# Recognizing a helix and its neighboring loops on an acetyltransferase

This site on the GCN5-related N-acetyltransferase from Catenulispora poses a mixed chemical problem. A helix presents nonpolar side chains, a glycine-rich loop exposes polar backbone, and charged groups lie nearby. The binder, a nanobody, has to make up for the water it displaces from each polar group it covers.

Target sequence: MGKVSYRYAHIEDLDAPTIYALLRLRQEVFIVEWGSSHLDIDGRDTEPSSVHLWAERDGDVLAAVRVVQESDDTLRIERLATRFGARGRGIAGRLLDYAVKMAGERRLLIDVPTALEPWAERFGFARAGDPFIAEGVQQVTMTH

Starting nanobody, numbered sequentially along the chain: EVQLVESGGGLVQAGGSLRLSCVASGIISSLDPAAWYRQPPGNERDWVATIIDDGTFYADSVKGRFTVSRDNAKNTLYLQMNSLEPEDTATYYCWDLRHSIWGQGTLVTVSS

The two are predicted to dock like this:
Amino acid sequence: MGKVSYRYAHIEDLDAPTIYALLRLRQEVFIVEWGSSHLDIDGRDTEPSSVHLWAERDGDVLAAVRVVQESDDTLRIERLATRFGARGRGIAGRLLDYAVKMAGERRLLIDVPTALEPWAERFGFARAGDPFIAEGVQQVTMTH
Amino acid sequence: EVQLVESGGGLVQAGGSLRLSCVASGIISSLDPAAWYRQPPGNERDWVATIIDDGTFYADSVKGRFTVSRDNAKNTLYLQMNSLEPEDTATYYCWDLRHSIWGQGTLVTVSS
Repeated sequence: MGKVSYRYAHIEDLDAPTIYALLRLRQEVFIVEWGSSHLDIDGRDTEPSSVHLWAERDGDVLAAVRVVQESDDTLRIERLATRFGARGRGIAGRLLDYAVKMAGERRLLIDVPTALEPWAERFGFARAGDPFIAEGVQQVTMTH
Repeated sequence: EVQLVESGGGLVQAGGSLRLSCVASGIISSLDPAAWYRQPPGNERDWVATIIDDGTFYADSVKGRFTVSRDNAKNTLYLQMNSLEPEDTATYYCWDLRHSIWGQGTLVTVSS
């Protein structure tokens, strides 16, 4: 069994099989597992400034996250998904660490349910604003 | 459809211990991320503990006394509560992020 590798790229540097695999994982997690009726593929996956980060092993995508441009100096983490069989191994946290490194001096935002706020703090994020309700869940924006 | 069933609550003397269980049922149920909340009588629901990925996290009021854990083979989330205090009296709920659902709750009453 091979080692987990962490990769990232803009859309122009992704081949069709890779972007297909990332979107398939998101469909598996958000639509099939979570039962979400919200549009997951929302047109932002192909923005030139968007970055896809993912974990893979032996050619299989284990986890993925998307970073989109919010403004000139601000990025936002979205669409964090980990395959069911790959959970509990710190992979999602490693993706956050890589997103922080990729962002550099730019401001990096993430919206998390308030129950996950302490987890995000482990990676250097801090609360940036008041909690709000989204999709029936209390959430908070956090910044790095 | 996913359902959560909490159990293990009851009446206990201060200083005692209880172990709560939350059994998840359904086709896809990983309890990751998952959390425990509690609702004291007449108050809002407060966060208690979270398990996510390879980490566990606790509210300051329960650190060192409570331990959250998970048995994936049994689709069960646990909360081990030690050194219980009257302030821990509440209905305890488990929460599963992926399905945005709550269990029915299990009542814990701590008497002095």

Every structure and binding outcome described here is computed rather than measured.

At the start, the nanobody's CDR2 loop and framework cover the target helix around A115 and W119, and CDR2 also reaches the target's G88–G90 loop. CDR1 and CDR3 both meet target E33 and R87. Each round modifies the baseline, the best design so far.

## 1. D54→Y

D54→Y in CDR2 scores far below the baseline. The aspartate forms a salt bridge with target R122, which a bulky, neutral tyrosine cannot reproduce. That loss is a plausible cause, although the variant has no reliable pose to inspect.

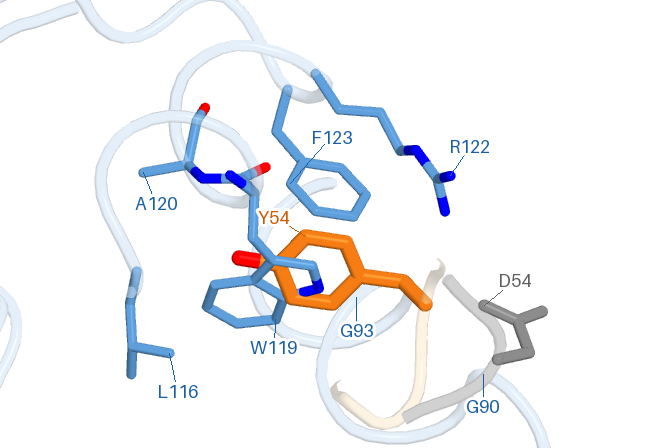
D54→Y overlaid on the earlier pose, with the old side chain gray, the new one orange, and target residues including W119 and R122 blue. Only one of the repeated predictions is pictured each time, with dashes for its possible hydrogen bonds; the text counts only contacts that most of the models share.

## 2. I52→V

I52→V in CDR2 is predicted to boost binding and joins the baseline. Valine keeps isoleucine's contacts with target L116 and W119 using one carbon fewer. Binder D54 gains contact with target G90, while binder R98 loses its packing against target E33. The smaller side chain may let CDR2 settle more comfortably.

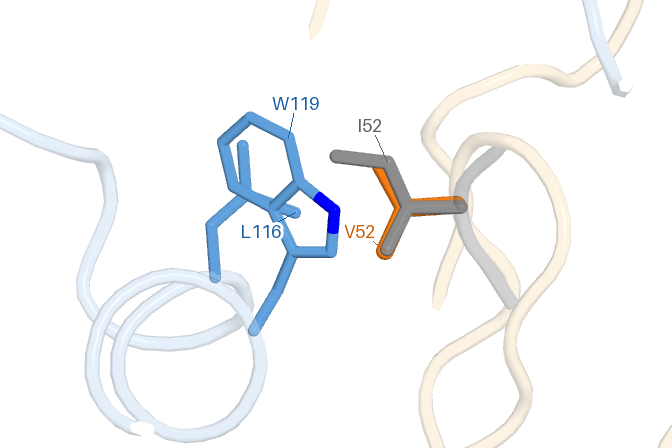
I52→V beside target L116 and W119.

## 3. P33→Q

With P33→Q in CDR1, the nanobody is expected to be a much weaker binder. Proline rests against target L116, whereas glutamine only grazes target R87. The pose shifts, and despite new contacts with target T114, binder V52 leaves target L116 and W119. A long polar side chain seems ill suited to this nonpolar spot.

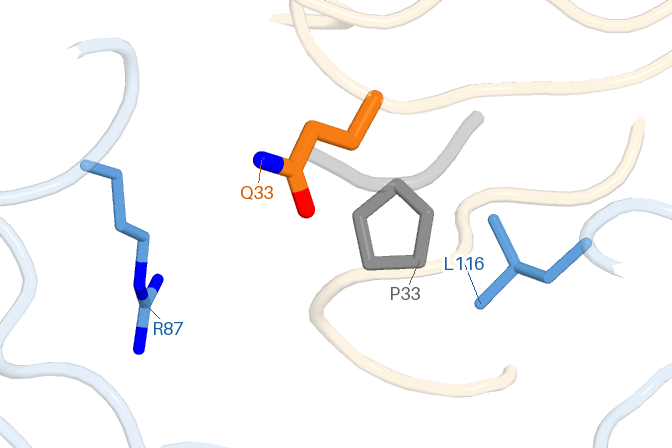
P33→Q with target R87 and L116.

## 4. T50→V/D53→L

The CDR2 pair T50→V/D53→L scores far below the baseline. Threonine hydrogen-bonds to the backbone of target A115, and aspartate to that of target G90 and G93. Neither hydrocarbon replacement can make such bonds. The variant's placement is uncertain, and the two effects cannot be separated.

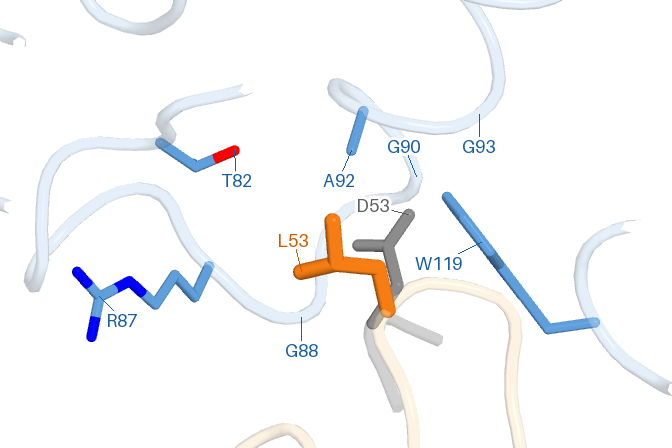
D53→L overlaid on the earlier pose, near target G88, G90 and G93.

## 5. F57→K

F57→K in CDR2 is predicted to diminish binding sharply. The phenyl ring lies against target P118, W119 and R122, while the lysine variant finds no dependable pose. Losing a broad nonpolar face and bringing positive charge near an arginine probably both contribute.

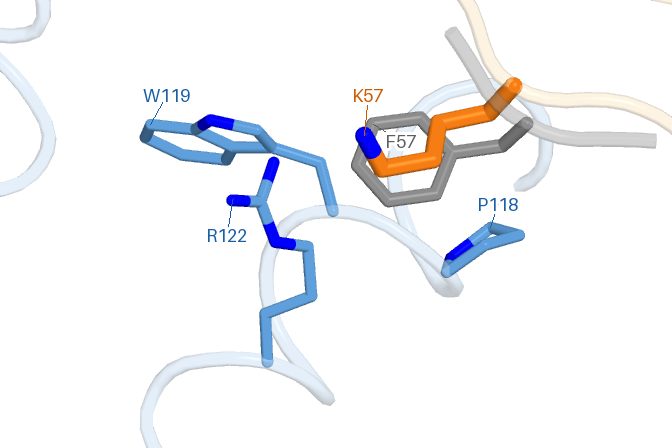
F57→K with target P118, W119 and R122.

## 6. S100→N

S100→N in CDR3 scores far above the baseline and is carried forward. Serine touches target G136, whereas asparagine reaches target V137. The longer amide may fit this loop better, but so modest a change in contacts does not explain the size of the gain.

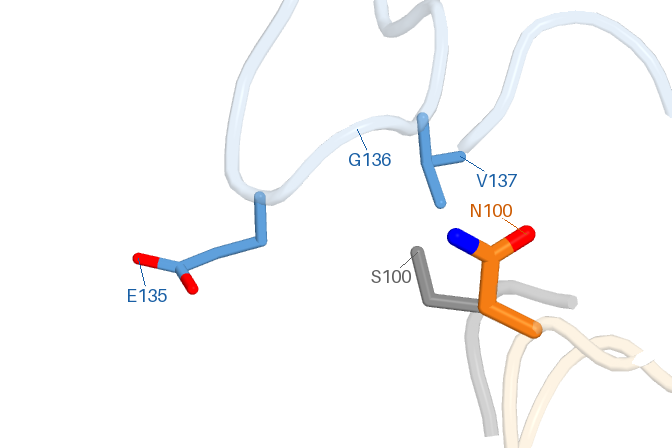
S100→N beside target E135, G136 and V137.

## 7. V52→K

A much weaker binder is expected from V52→K, and no convincing complex emerges. Valine sits against target L116 and W119, where a lysine would presumably shed water without finding a countercharge.

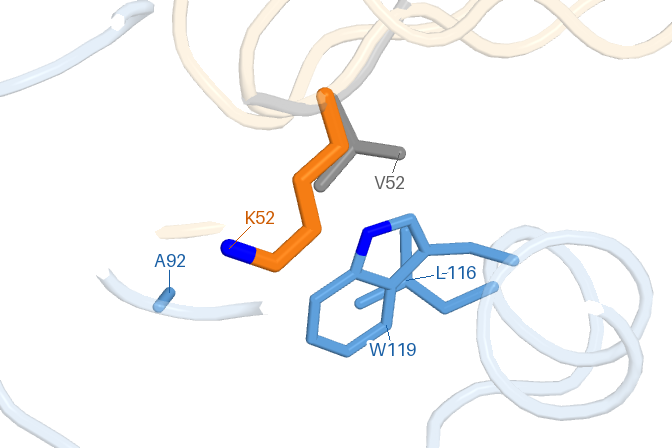
V52→K overlaid on the earlier pose, near target A92, L116 and W119.

## 8. S29→Y/F57→L

Together, S29→Y/F57→L score far below the baseline. In CDR1, tyrosine trades serine's hydrogen bond to target E33 for packing against E33 and F84. In CDR2, leucine still meets target P118 and W119 but misses R122, which also loses its salt bridge to binder D54. This suggests again that the phenyl ring matters, although the tyrosine may share responsibility.

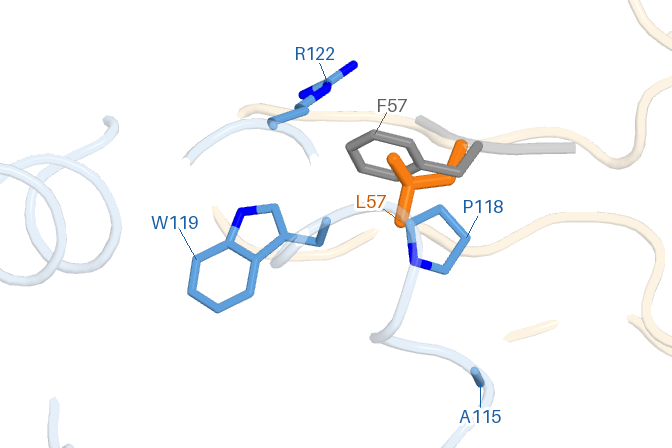
F57→L with target P118, W119 and R122.

## 9. S30→I/P33→H

S30→I/P33→H in CDR1 is predicted to diminish binding greatly. Isoleucine gives up serine's contact with target F84 and finds no lasting partner. Histidine meets target R87 instead of L116, and binder D53 loses backbone hydrogen bonds to target R89 and G90. Either substitution could be the cause.

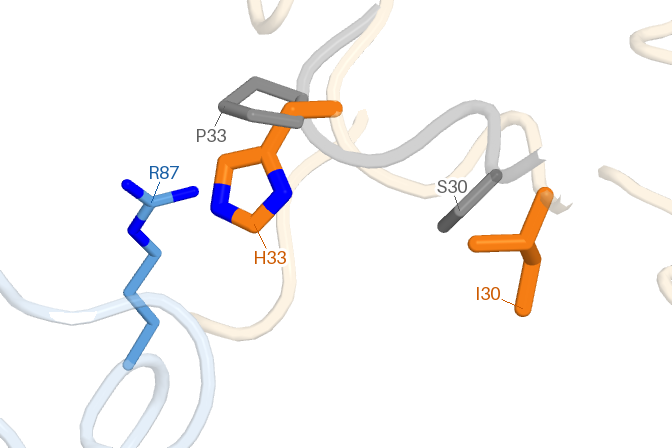
S30→I/P33→H near target R87, with the old binder overlaid on the new pose.

## 10. I28→G/R98→Y

I28→G/R98→Y scores above the baseline, and both substitutions are kept. In CDR3, arginine contacts target W34 but lies close to the positive charge of target R87. Tyrosine instead packs against target V29 and R87, hydrogen-bonds to the backbone of T82, and pairs its own backbone with that of W34. In CDR1, isoleucine has no stable contact, and glycine only brushes the target.

Relief of repulsion and the new bonds plausibly outweigh the loss of hydrogen bonds from binder S29 and H99 to target E33, but neither substitution is tested alone.

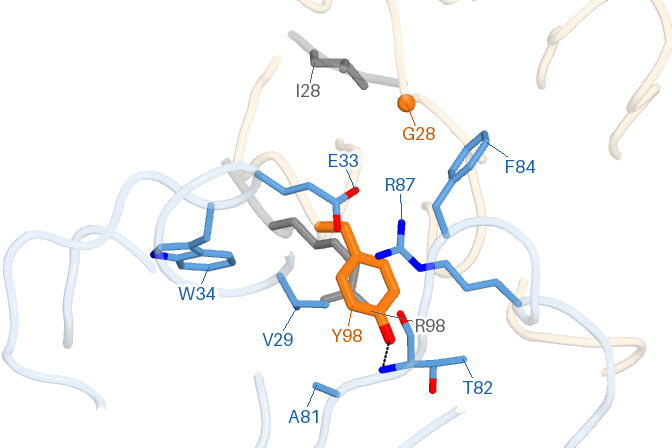
I28→G/R98→Y among target V29, E33, W34, T82 and R87.

## 11. P33→V

P33→V scores about level with the baseline, so proline stays. Valine makes only glancing contact with target L116, and binder D53 loses hydrogen bonds, but binder D32 gains a salt bridge to target R87. These changes may cancel. A compact nonpolar residue appears more tolerable here than glutamine.

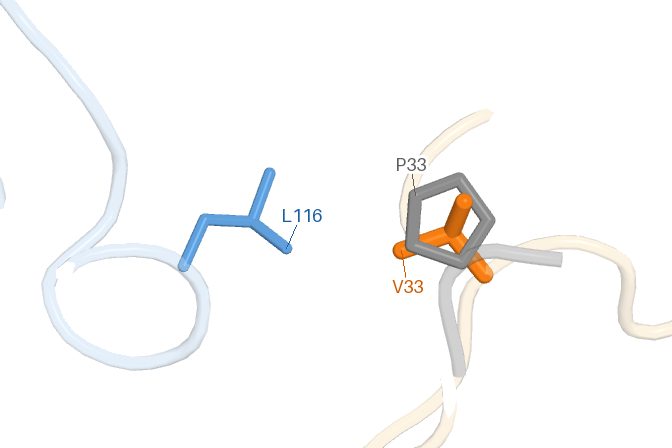
P33→V beside target L116.

## 12. N100→M

N100→M is expected to give a weaker binder. In the current baseline, asparagine touches target W34 and hydrogen-bonds to the backbone of E135. Methionine lies against target W34, E135 and V137 without that bond, suggesting that added packing does not replace a well-placed polar group.

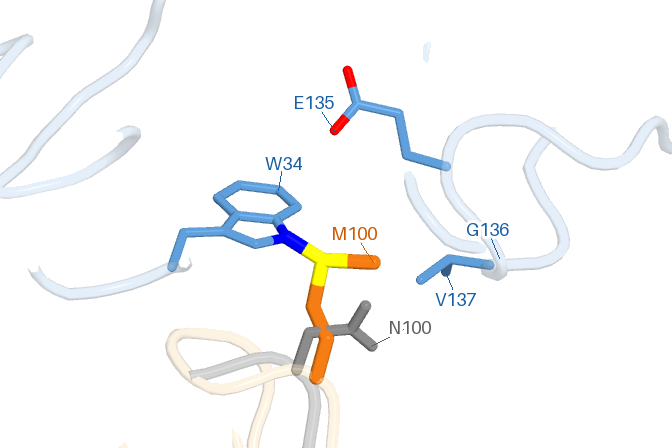
N100→M with target W34, E135 and V137.

## 13. T50→I

T50→I scores below the baseline. Isoleucine keeps contact with target A115 and adds L116, but lacks the hydroxyl that bonds to the A115 backbone. Binder D53 also rearranges its hold on the glycine-rich loop. The missing hydrogen bond is a likely cost.

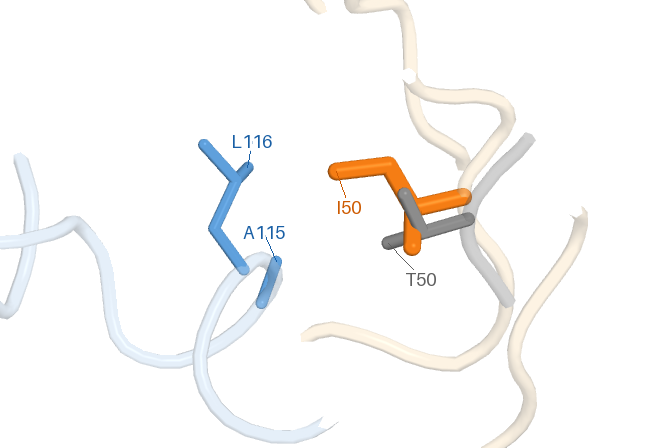
T50→I beside target A115 and L116.

## 14. D32→N

D32→N in CDR1 is predicted to diminish binding. Both side chains merely skim target R87 and G88, so direct contacts explain little. Binder D53 and Y98 lose hydrogen bonds to target R89 and T82, respectively. The negative charge may help position the nanobody near target R87.

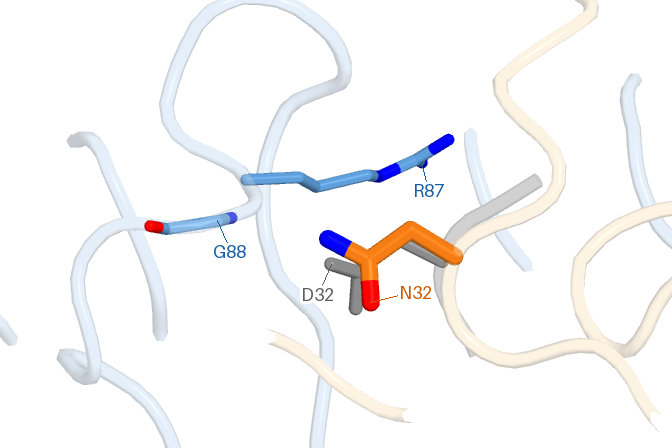
D32→N near target R87 and G88.

## 15. T50→D

T50→D scores far below the baseline and leaves the pose unresolved. Threonine can donate a hydrogen bond to the backbone of target A115. A carboxylate cannot, and its charge is probably costly to bury against this helix.

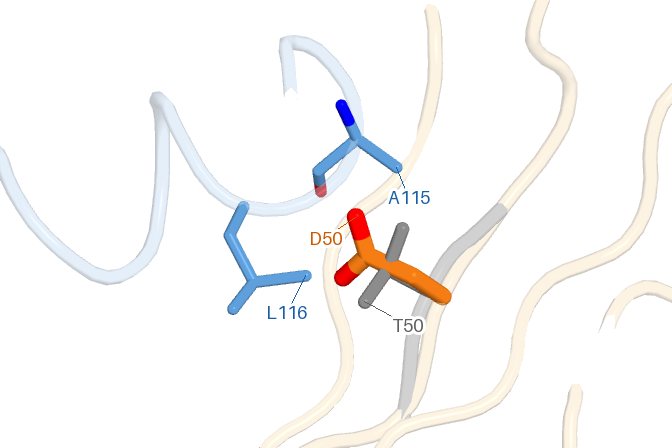
T50→D overlaid on the earlier pose, beside target A115 and L116.

## 16. D53→H

A large drop in binding is predicted for D53→H. Aspartate hydrogen-bonds to the backbone of target G88, R89 and G90. Histidine lies along the same loop but loses the G90 bond, and binder Y98 loses its bond to target T82. A compact carboxylate probably suits this run of backbone amides better than a ring does.

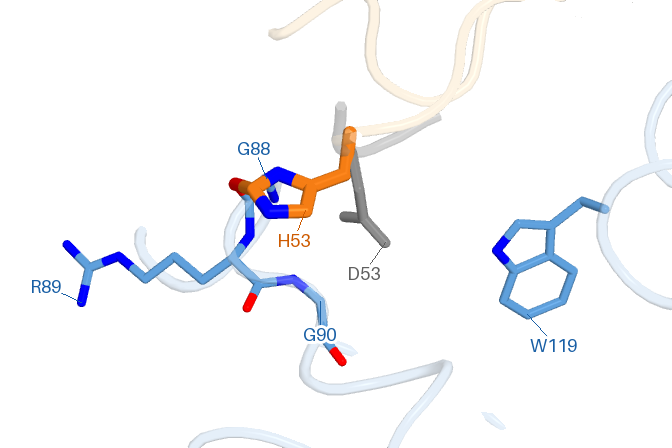
D53→H with target G88, R89, G90 and W119.

## 17. L97→M

L97→M in CDR3 leaves predicted binding essentially unchanged, and leucine is retained. Methionine preserves the contact with target L116 and adds P113, so either nonpolar side chain seems adequate.

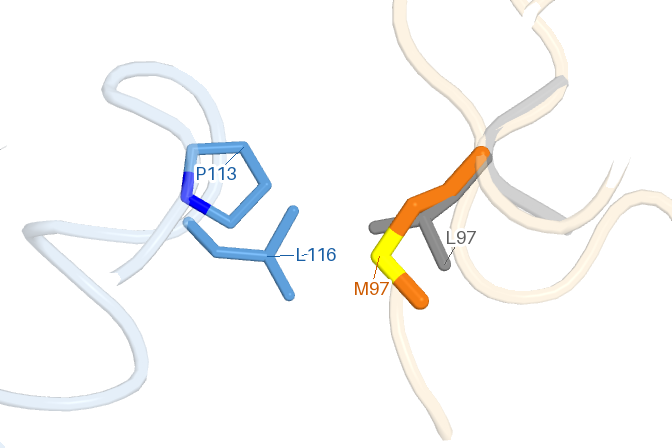
L97→M beside target P113 and L116.

## What this target wants from a binder

The best design carries I28→G/I52→V/R98→Y/S100→N. It scores far above the starting nanobody, and its interface is predicted with confidence.

Final sequence: EVQLVESGGGLVQAGGSLRLSCVASGIGSSLDPAAWYRQPPGNERDWVATIVDDGTFYADSVKGRFTVSRDNAKNTLYLQMNSLEPEDTATYYCWDLYHNIWGQGTLVTVSS

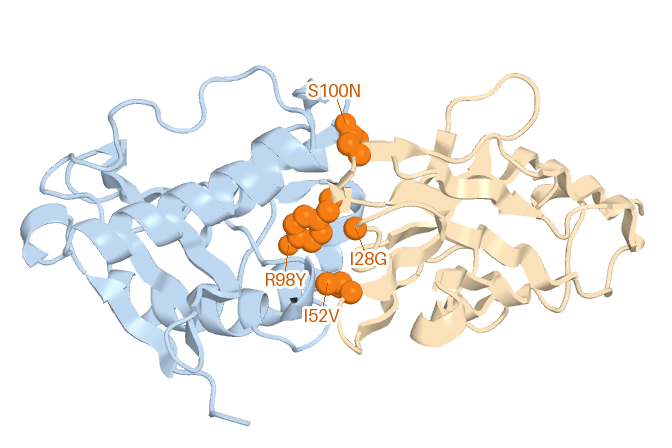
The final complex, with the target pale blue, the binder pale orange and side chains that differ from the start as orange spheres.

Against the target helix, the predictions favor nonpolar binder residues of fitting size: proline or valine at 33, valine at 52, phenylalanine at 57, and leucine or methionine at 97. Framework Y37 and W47 also cover this helix but are untested.

Where the target exposes backbone, they favor compact hydrogen-bonding side chains: binder T50 for target A115, binder D53 for the G88–G90 loop, and binder N100 for target E135. Near target R87, they prefer aspartate at binder position 32 and tyrosine over arginine at 98, at least alongside glycine at 28. Aspartate is also preferred to tyrosine at 54, although its salt bridge is not among the final contacts.

The predictions disfavor charge at binder positions 50, 52 and 57, long polar side chains at 33, and bulk gained at the expense of a hydrogen bond to the target's backbone.